User: What surface does this minibinder cover on its target, the Gracilibacillus UPF0311 protein SAMN05216179_3199?

Target: MELEKIMEVYVECSEPMEIGDTPKGFLRVIPIVGGTFEGSAIKGSVVPGGADWNTVREDGSTEVWARYTLETDDGTLISIINEGVHGSNGEDTIWTHPSFLTPISSRYSWLNEKTLIGKLEPLQVNEGLAVKLHFYCLE

Starting binder: MSEDEEDLSGGAEALALILLILLKKLRQKGIRLNDEDKDELAEELFKLYRENHGVEITEEDKDEFYEFIRRQ

Backbone model:
């Protein structure tokens, strides 16, 4: 049994839209405006228009729930939901669980069946926030 | 965290979230790990911890995590 990296994703984000205090915590919607991804069997771009529903809970933990679309270099569209939580202990790394939906007839359909985890780290850029994701498959 | 105790300390606590996500998905697929598989998964998570933190997880935290993962 082994964790193997299958891709890295660079996600570009824009200014958060703050909803504010809700029954689930302090909610922000962080738009996703672009990016790229690359792995040994798959590569392409991040389609603008998704977002992260980001919640800071009363205990200081942060929940991420992002939904967006990837487009492969050969034009296949792939849906992703990526969710995770990190604690209030000052750790910058967010561990996530990505879920992909690909067309069942595509060469990428193996993503529908894999057990995956993600490592999300924030990046600083001059014009906004970016994040880098590392996705691993459990084999 | 989950229904399991949050009395894990140090590095063992840092890995428990990842483990519970993985086990939930494996169970949804009807996959249950034996103790040897759980030990192998723990070793892979210790490698990920080292890559993320730049230091080895302590032997005490490893022991706690082995006991935690085997209860799952």
């Amino acid at each position: 049994m082994e964790l193997e990296k299958i891709m890295e994703v660079y996600v570009e984000c824009s200014e958060p839209m703050e909803i504010g205090d809700t029954p689930k915590g302090f909610l922000r919607v962080i738009p996703i405006v672009g990016g790229t991804f690359e792995g040994s069997a798959i590569k392409g771009s991040v389609v603008p228009g998704g977002a992260d529903w980001n919640t800071v809970r009363e205990d200081g933990s942060t929940e991420v729930w992002a939904r967006y679309t990837l487009e492969t270099d050969d034009g296949t569209l792939i849906s992703i939901i990526n969710e995770g939580v990190h604690g209030s202990n000052g750790e910058d790394t967010i561990w996530t669980h990505p879920s992909f939906l690909t067309p069942i007839s595509s060469r990428y359909s193996w993503l529908n069946e894999k057990t995956l985890i993600g490592k999300l780290e924030p990046l600083q850029v001059n014009e906004g926030l970016a994040v880098k994701l590392h996705f691993y498959c459990l084999e | 965290m989950s229904e399991d105790e949050e009395d894990l300390s140090g590095g063992a606590e840092a890995l428990a979230l990842i483990l519970l996500i993985l086990l939930k998905k494996l169970r949804q697929k009807g996959i249950r790990l034996n103790d040897e598989d759980k030990d192998e998964l723990a070793e892979e998570l210790f490698k990920l911890y080292r890559e993320n933190h730049g230091v080895e997880i302590t032997e005490e935290d490893k022991d706690e995590f082995y006991e935690f993962i085997r209860r799952q």

Expert: Its second and third helices lie across a face of strands and adjoining loops, including target V85, W95, H97, I117, Y136 and L138, and reach the target's N-terminus. All structures and outcomes here are computed, not measured.

User: Do binder mutations I18M, E44N and L45V together improve binding, or are they a liability?

Expert: They are a large predicted liability. I18 rests on target W95 and I117, while E44 lies against target E2 and L3 and hydrogen-bonds to the L3 backbone. L45 only grazes L3. The candidate has no reliable pose, and no single mutation can be blamed.

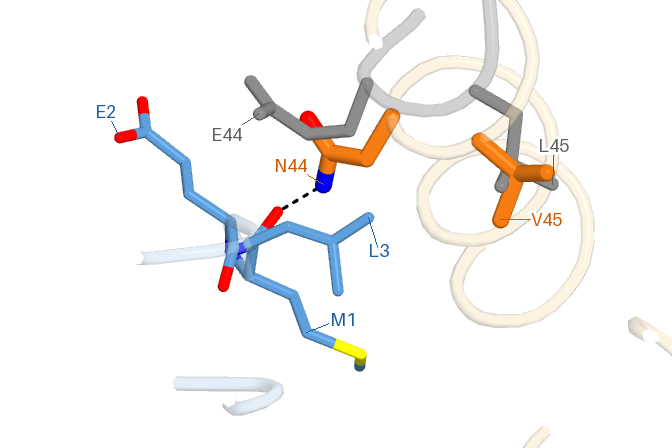
E44N and L45V near target M1, E2 and L3, with old side chains gray, new ones orange and target residues blue. Here and below, any dashes link polar atoms that lie close in one sampled model; the text counts only contacts that most of the models share.

User: Give a verdict on H53E: tighter, looser or the same?

Expert: About the same, as predicted. On the third helix, H53 skims target E91. Glutamate puts like charges close together, and binder L26 loses contact with target L138, but neither costs much. The starting design stays.

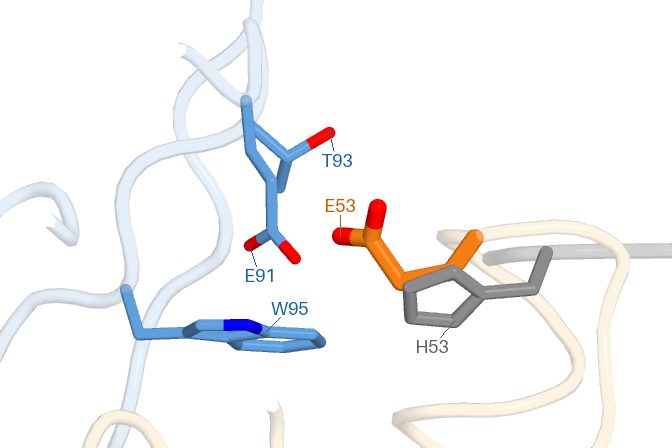
H53E with target E91, T93 and W95.

User: Does I18V make the binder stick better?

Expert: No, predicted binding stays roughly where it was, so the mutation is not kept. Valine is one carbon smaller but still branched and hydrophobic, and it meets the same target residues, W95 and I117.

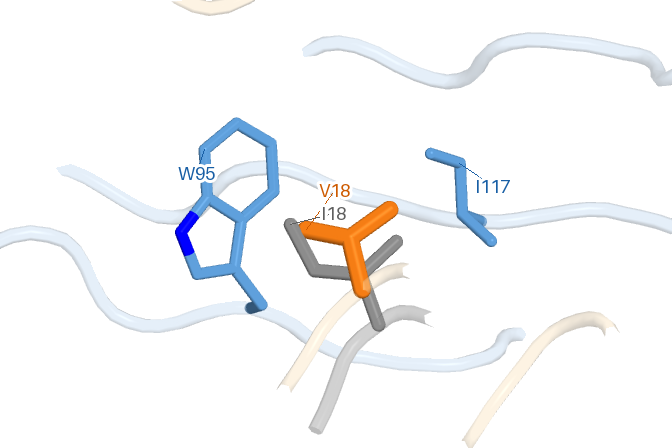
I18V with target W95 and I117.

User: Is H53N an improvement or a liability?

Expert: Neither; it's predicted to be neutral and is set aside. Asparagine makes no lasting target contact, suggesting that histidine's brush with target E91 contributes little.

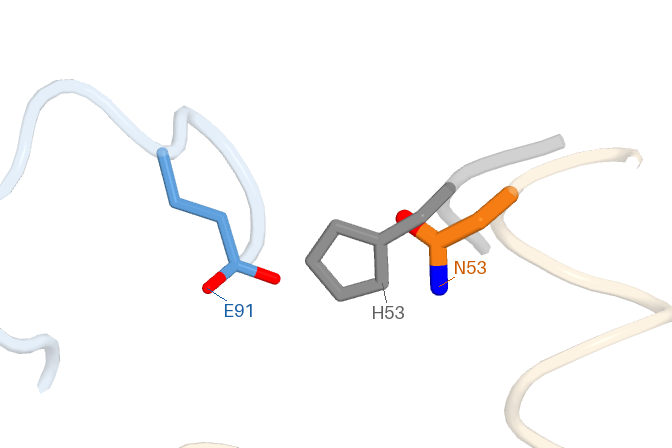
H53N with target E91.

User: Tighter, looser or the same with E40K?

Expert: About the same in the prediction. E40, on the third helix, hardly reaches target M1, and lysine finds no stable partner. Reversing this peripheral charge seems unimportant, and E40 stays.

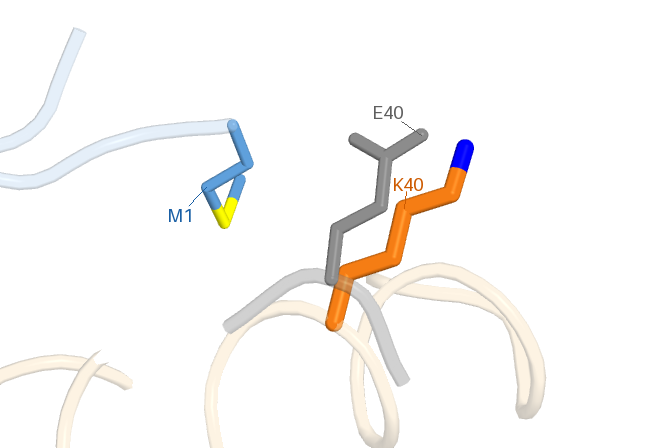
E40K with target M1.

User: Does L22G help the binder hold on?

Expert: No, it makes predicted binding worse. L22 extends from the second helix onto target I117 and L138. Glycine removes that hydrophobic side chain and can destabilize a helix; either might explain why no dependable pose emerges.

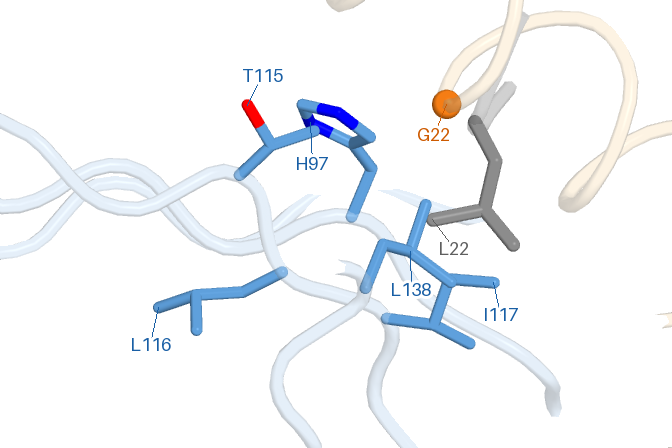
L22G with target H97, T115, I117 and L138.

User: Does A14E improve binding, or is it a liability?

Expert: It improves predicted binding greatly. A14, early in the second helix, has no consistent target contact. Glutamate reaches target W95, lying against it and forming a hydrogen bond, while binder I21 gains contact with target I117. These gains apparently outweigh the like charge of nearby target E91. This becomes the best design so far.

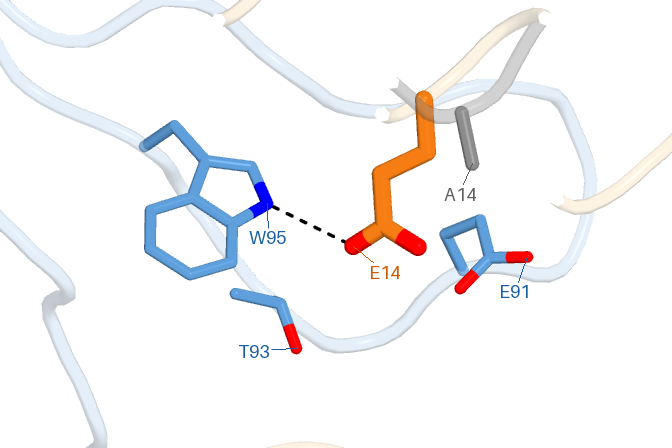
A14E with target E91, T93 and W95.

User: What is the verdict on adding I21N, L48M and E51V?

Expert: Much looser, by prediction. I21 sits on target H97 and I117, L48 covers target W95 and Y136, and E51 grazes Y136. A polar asparagine may suit that packing poorly, but with simultaneous mutations and no trustworthy pose, the cause stays open.

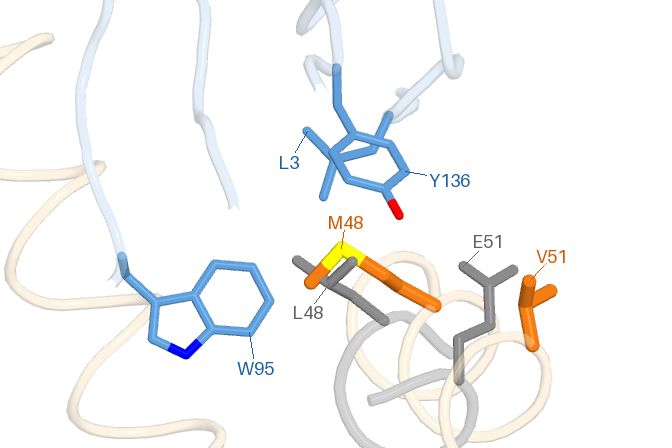
L48M and E51V with target L3, W95 and Y136.

User: Does G10P make it stick better?

Expert: No, modelled binding hardly moves. Proline stiffens the loop before the second helix, but neither residue keeps contact with the target. The best design so far still carries only A14E.

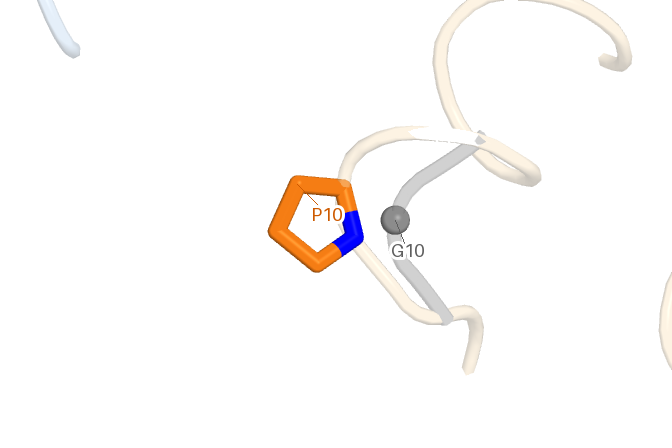
G10P, with no target residue close enough to be drawn.

User: Is I18H a benefit or a liability?

Expert: It's a severe predicted liability. Isoleucine's packing against target W95 and I117 gives way to an uncertain pose. Since valine is tolerated, the likely problem is fitting a broader, polar ring into a spot suited to compact hydrophobic side chains.

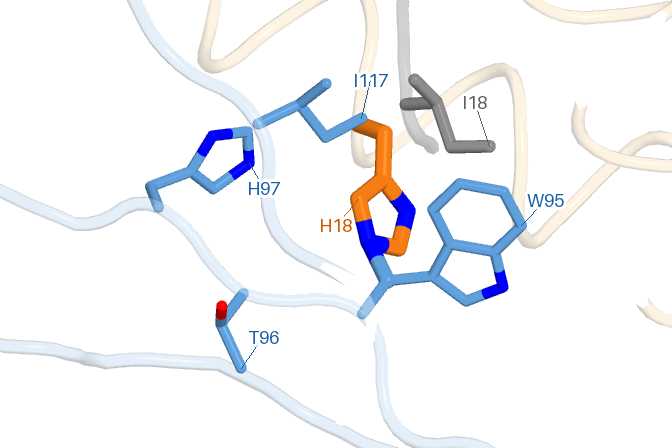
I18H with target W95, H97 and I117.

User: Tighter, looser or the same for E13I, I21V and L22N?

Expert: Far looser in the prediction. Along the second helix, E13 touches target S88, I21 meets H97 and I117, and L22 also meets I117. The candidate finds no convincing pose. Losing leucine could matter, as L22G suggests, but these effects cannot be separated.

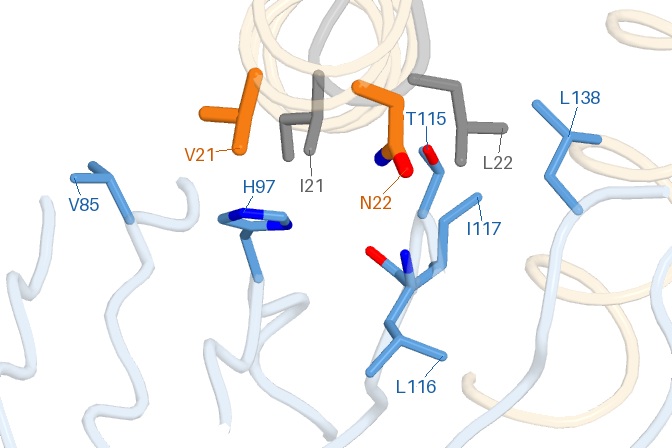
L22N and I21V with target V85, H97, I117 and L138.

User: Does N52F strengthen the binder's grip?

Expert: Yes, it improves predicted binding. In the best design so far, N52 on the third helix touches target W95 and K119 and hydrogen-bonds to K119. Phenylalanine keeps both contacts, bonds to K119 through its backbone and adds target Y136, so its ring plausibly suits these aromatic neighbors.

Elsewhere, binder L15 gains contact with target W95, L45 settles on target L3, and K25 hydrogen-bonds to target H97, though I21 leaves target I117. N52F is carried forward with A14E.

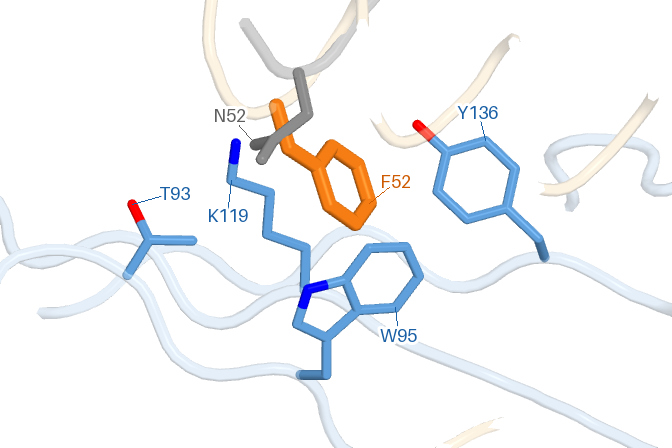
N52F with target W95, K119 and Y136.

User: Does E51L improve binding, or is it a liability?

Expert: It's a major liability, as computed. E51, next to the new phenylalanine, now hydrogen-bonds to target Y136. Leucine's side chain cannot do that, which may contribute, although the resulting pose is too uncertain to tell.

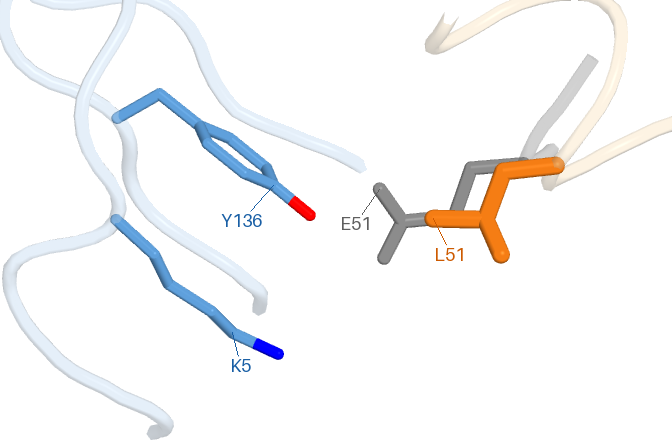
E51L, laid onto the earlier design's pose, with target K5 and Y136.

User: Your verdict on D37N?

Expert: Looser, according to the prediction. Both aspartate and its uncharged counterpart only brush target M1 from the third helix. Binder K25 loses its hydrogen bond to target H97, but the local contacts don't explain the decline. D37 stays.

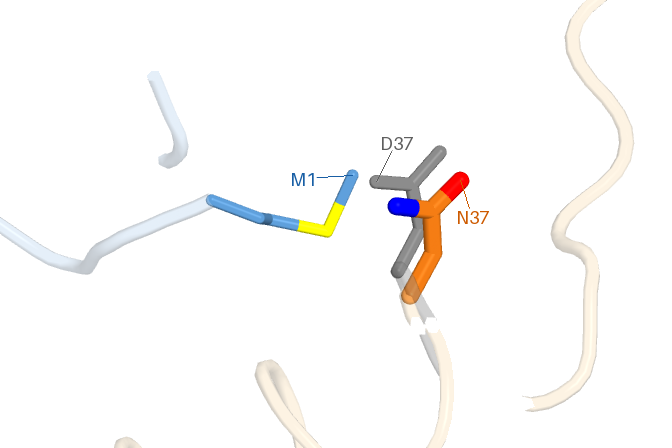
D37N with target M1.

User: Do I18V, I31K and H53E together make it stick better?

Expert: Yes, they improve predicted binding. V18 preserves isoleucine's contacts with target V85, W95 and I117, and loop position 31 has no steady target contact with either residue. Where H53 grazes target S88, E53 forms a hydrogen bond to target T93 and a salt bridge with target K119.

Binder L41 gains target L3 and F52 gains target H134. Meanwhile, L48 leaves L3, and the hydrogen bonds from E14 to target W95 and E51 to target Y136 disappear.

The salt bridge is a plausible contributor, but H53E and I18V are each about neutral in the starting design, so no single mutation earns the credit. All three join the best design so far.

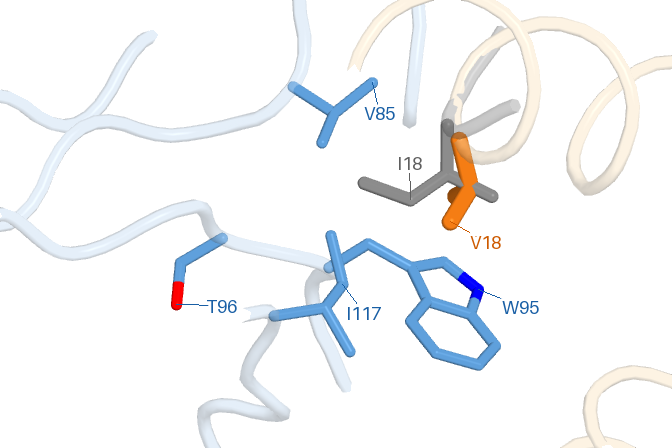
I18V with target V85, W95 and I117.

User: Is L15Q an improvement or a liability?

Expert: It's a large predicted liability. L15, on the second helix, lies against target W95, and glutamine still does. Binder L45 gains contact with W95 while L26 loses target T115. The contacts alone hardly explain so big a drop; perhaps a polar amide covers the tryptophan less favorably than leucine.

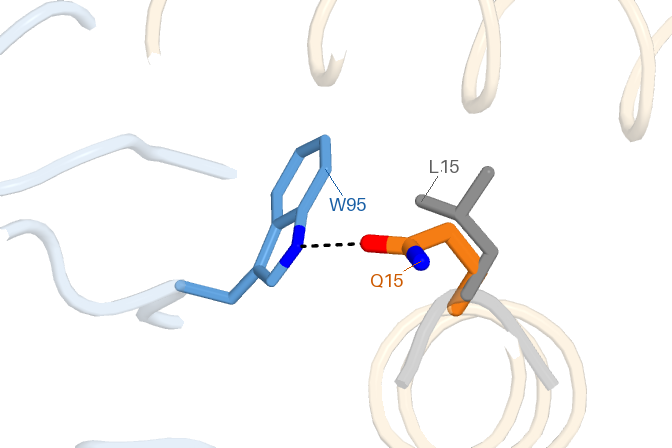
L15Q with target W95.

User: Tighter, looser or the same with L22A?

Expert: Much looser, as modelled. Leucine presses on target I117, whereas alanine only skims H97, T115, L116 and L138. Binder E14 trades target W95 for H86 and G87, I21 loses target V85, and L26 loses target L138. Alanine suits helices, so this result and L22G together point to missing hydrophobic bulk.

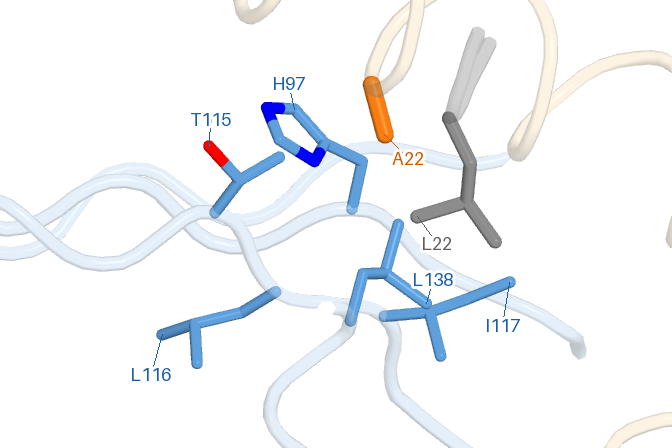
L22A with target H97, T115, I117 and L138.

User: Which design is best overall, and what does this target want?

Expert: The best carries A14E, I18V, I31K, N52F and H53E. It is predicted to bind far better than the start, with a confidently modelled interface.

Final binder: MSEDEEDLSGGAEELALVLLILLKKLRQKGKRLNDEDKDELAEELFKLYREFEGVEITEEDKDEFYEFIRRQ

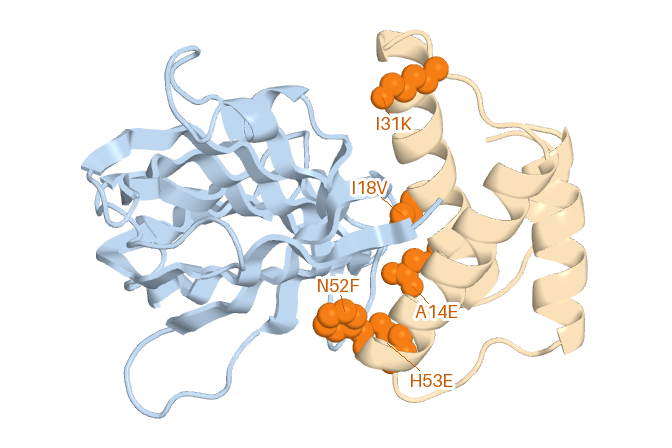
The whole final complex, with the target pale blue, the binder pale orange and side chains that differ from the start as orange spheres.

The predictions favor hydrophobic cover over target W95 and I117: leucine at binder positions 15 and 22, and valine or isoleucine at 18. They also favor glutamate at 14, which ends up against W95 and hydrogen-bonded to target S88, and phenylalanine at 52, against target K119, H134 and Y136. In that setting, E53 can pair with K119.

Other binder contacts are not tested singly. I21 covers target V85 and H97, L26 covers T115 and L138, and L48 covers W95 and Y136. At the edges, K29 hydrogen-bonds to target T115 and the neighboring backbone, and E44 to the backbone of target L3.

The predictions disfavor shrinking binder L22 to alanine or glycine, placing histidine at 18 or glutamine at 15, and replacing D37 with asparagine or E51 with leucine.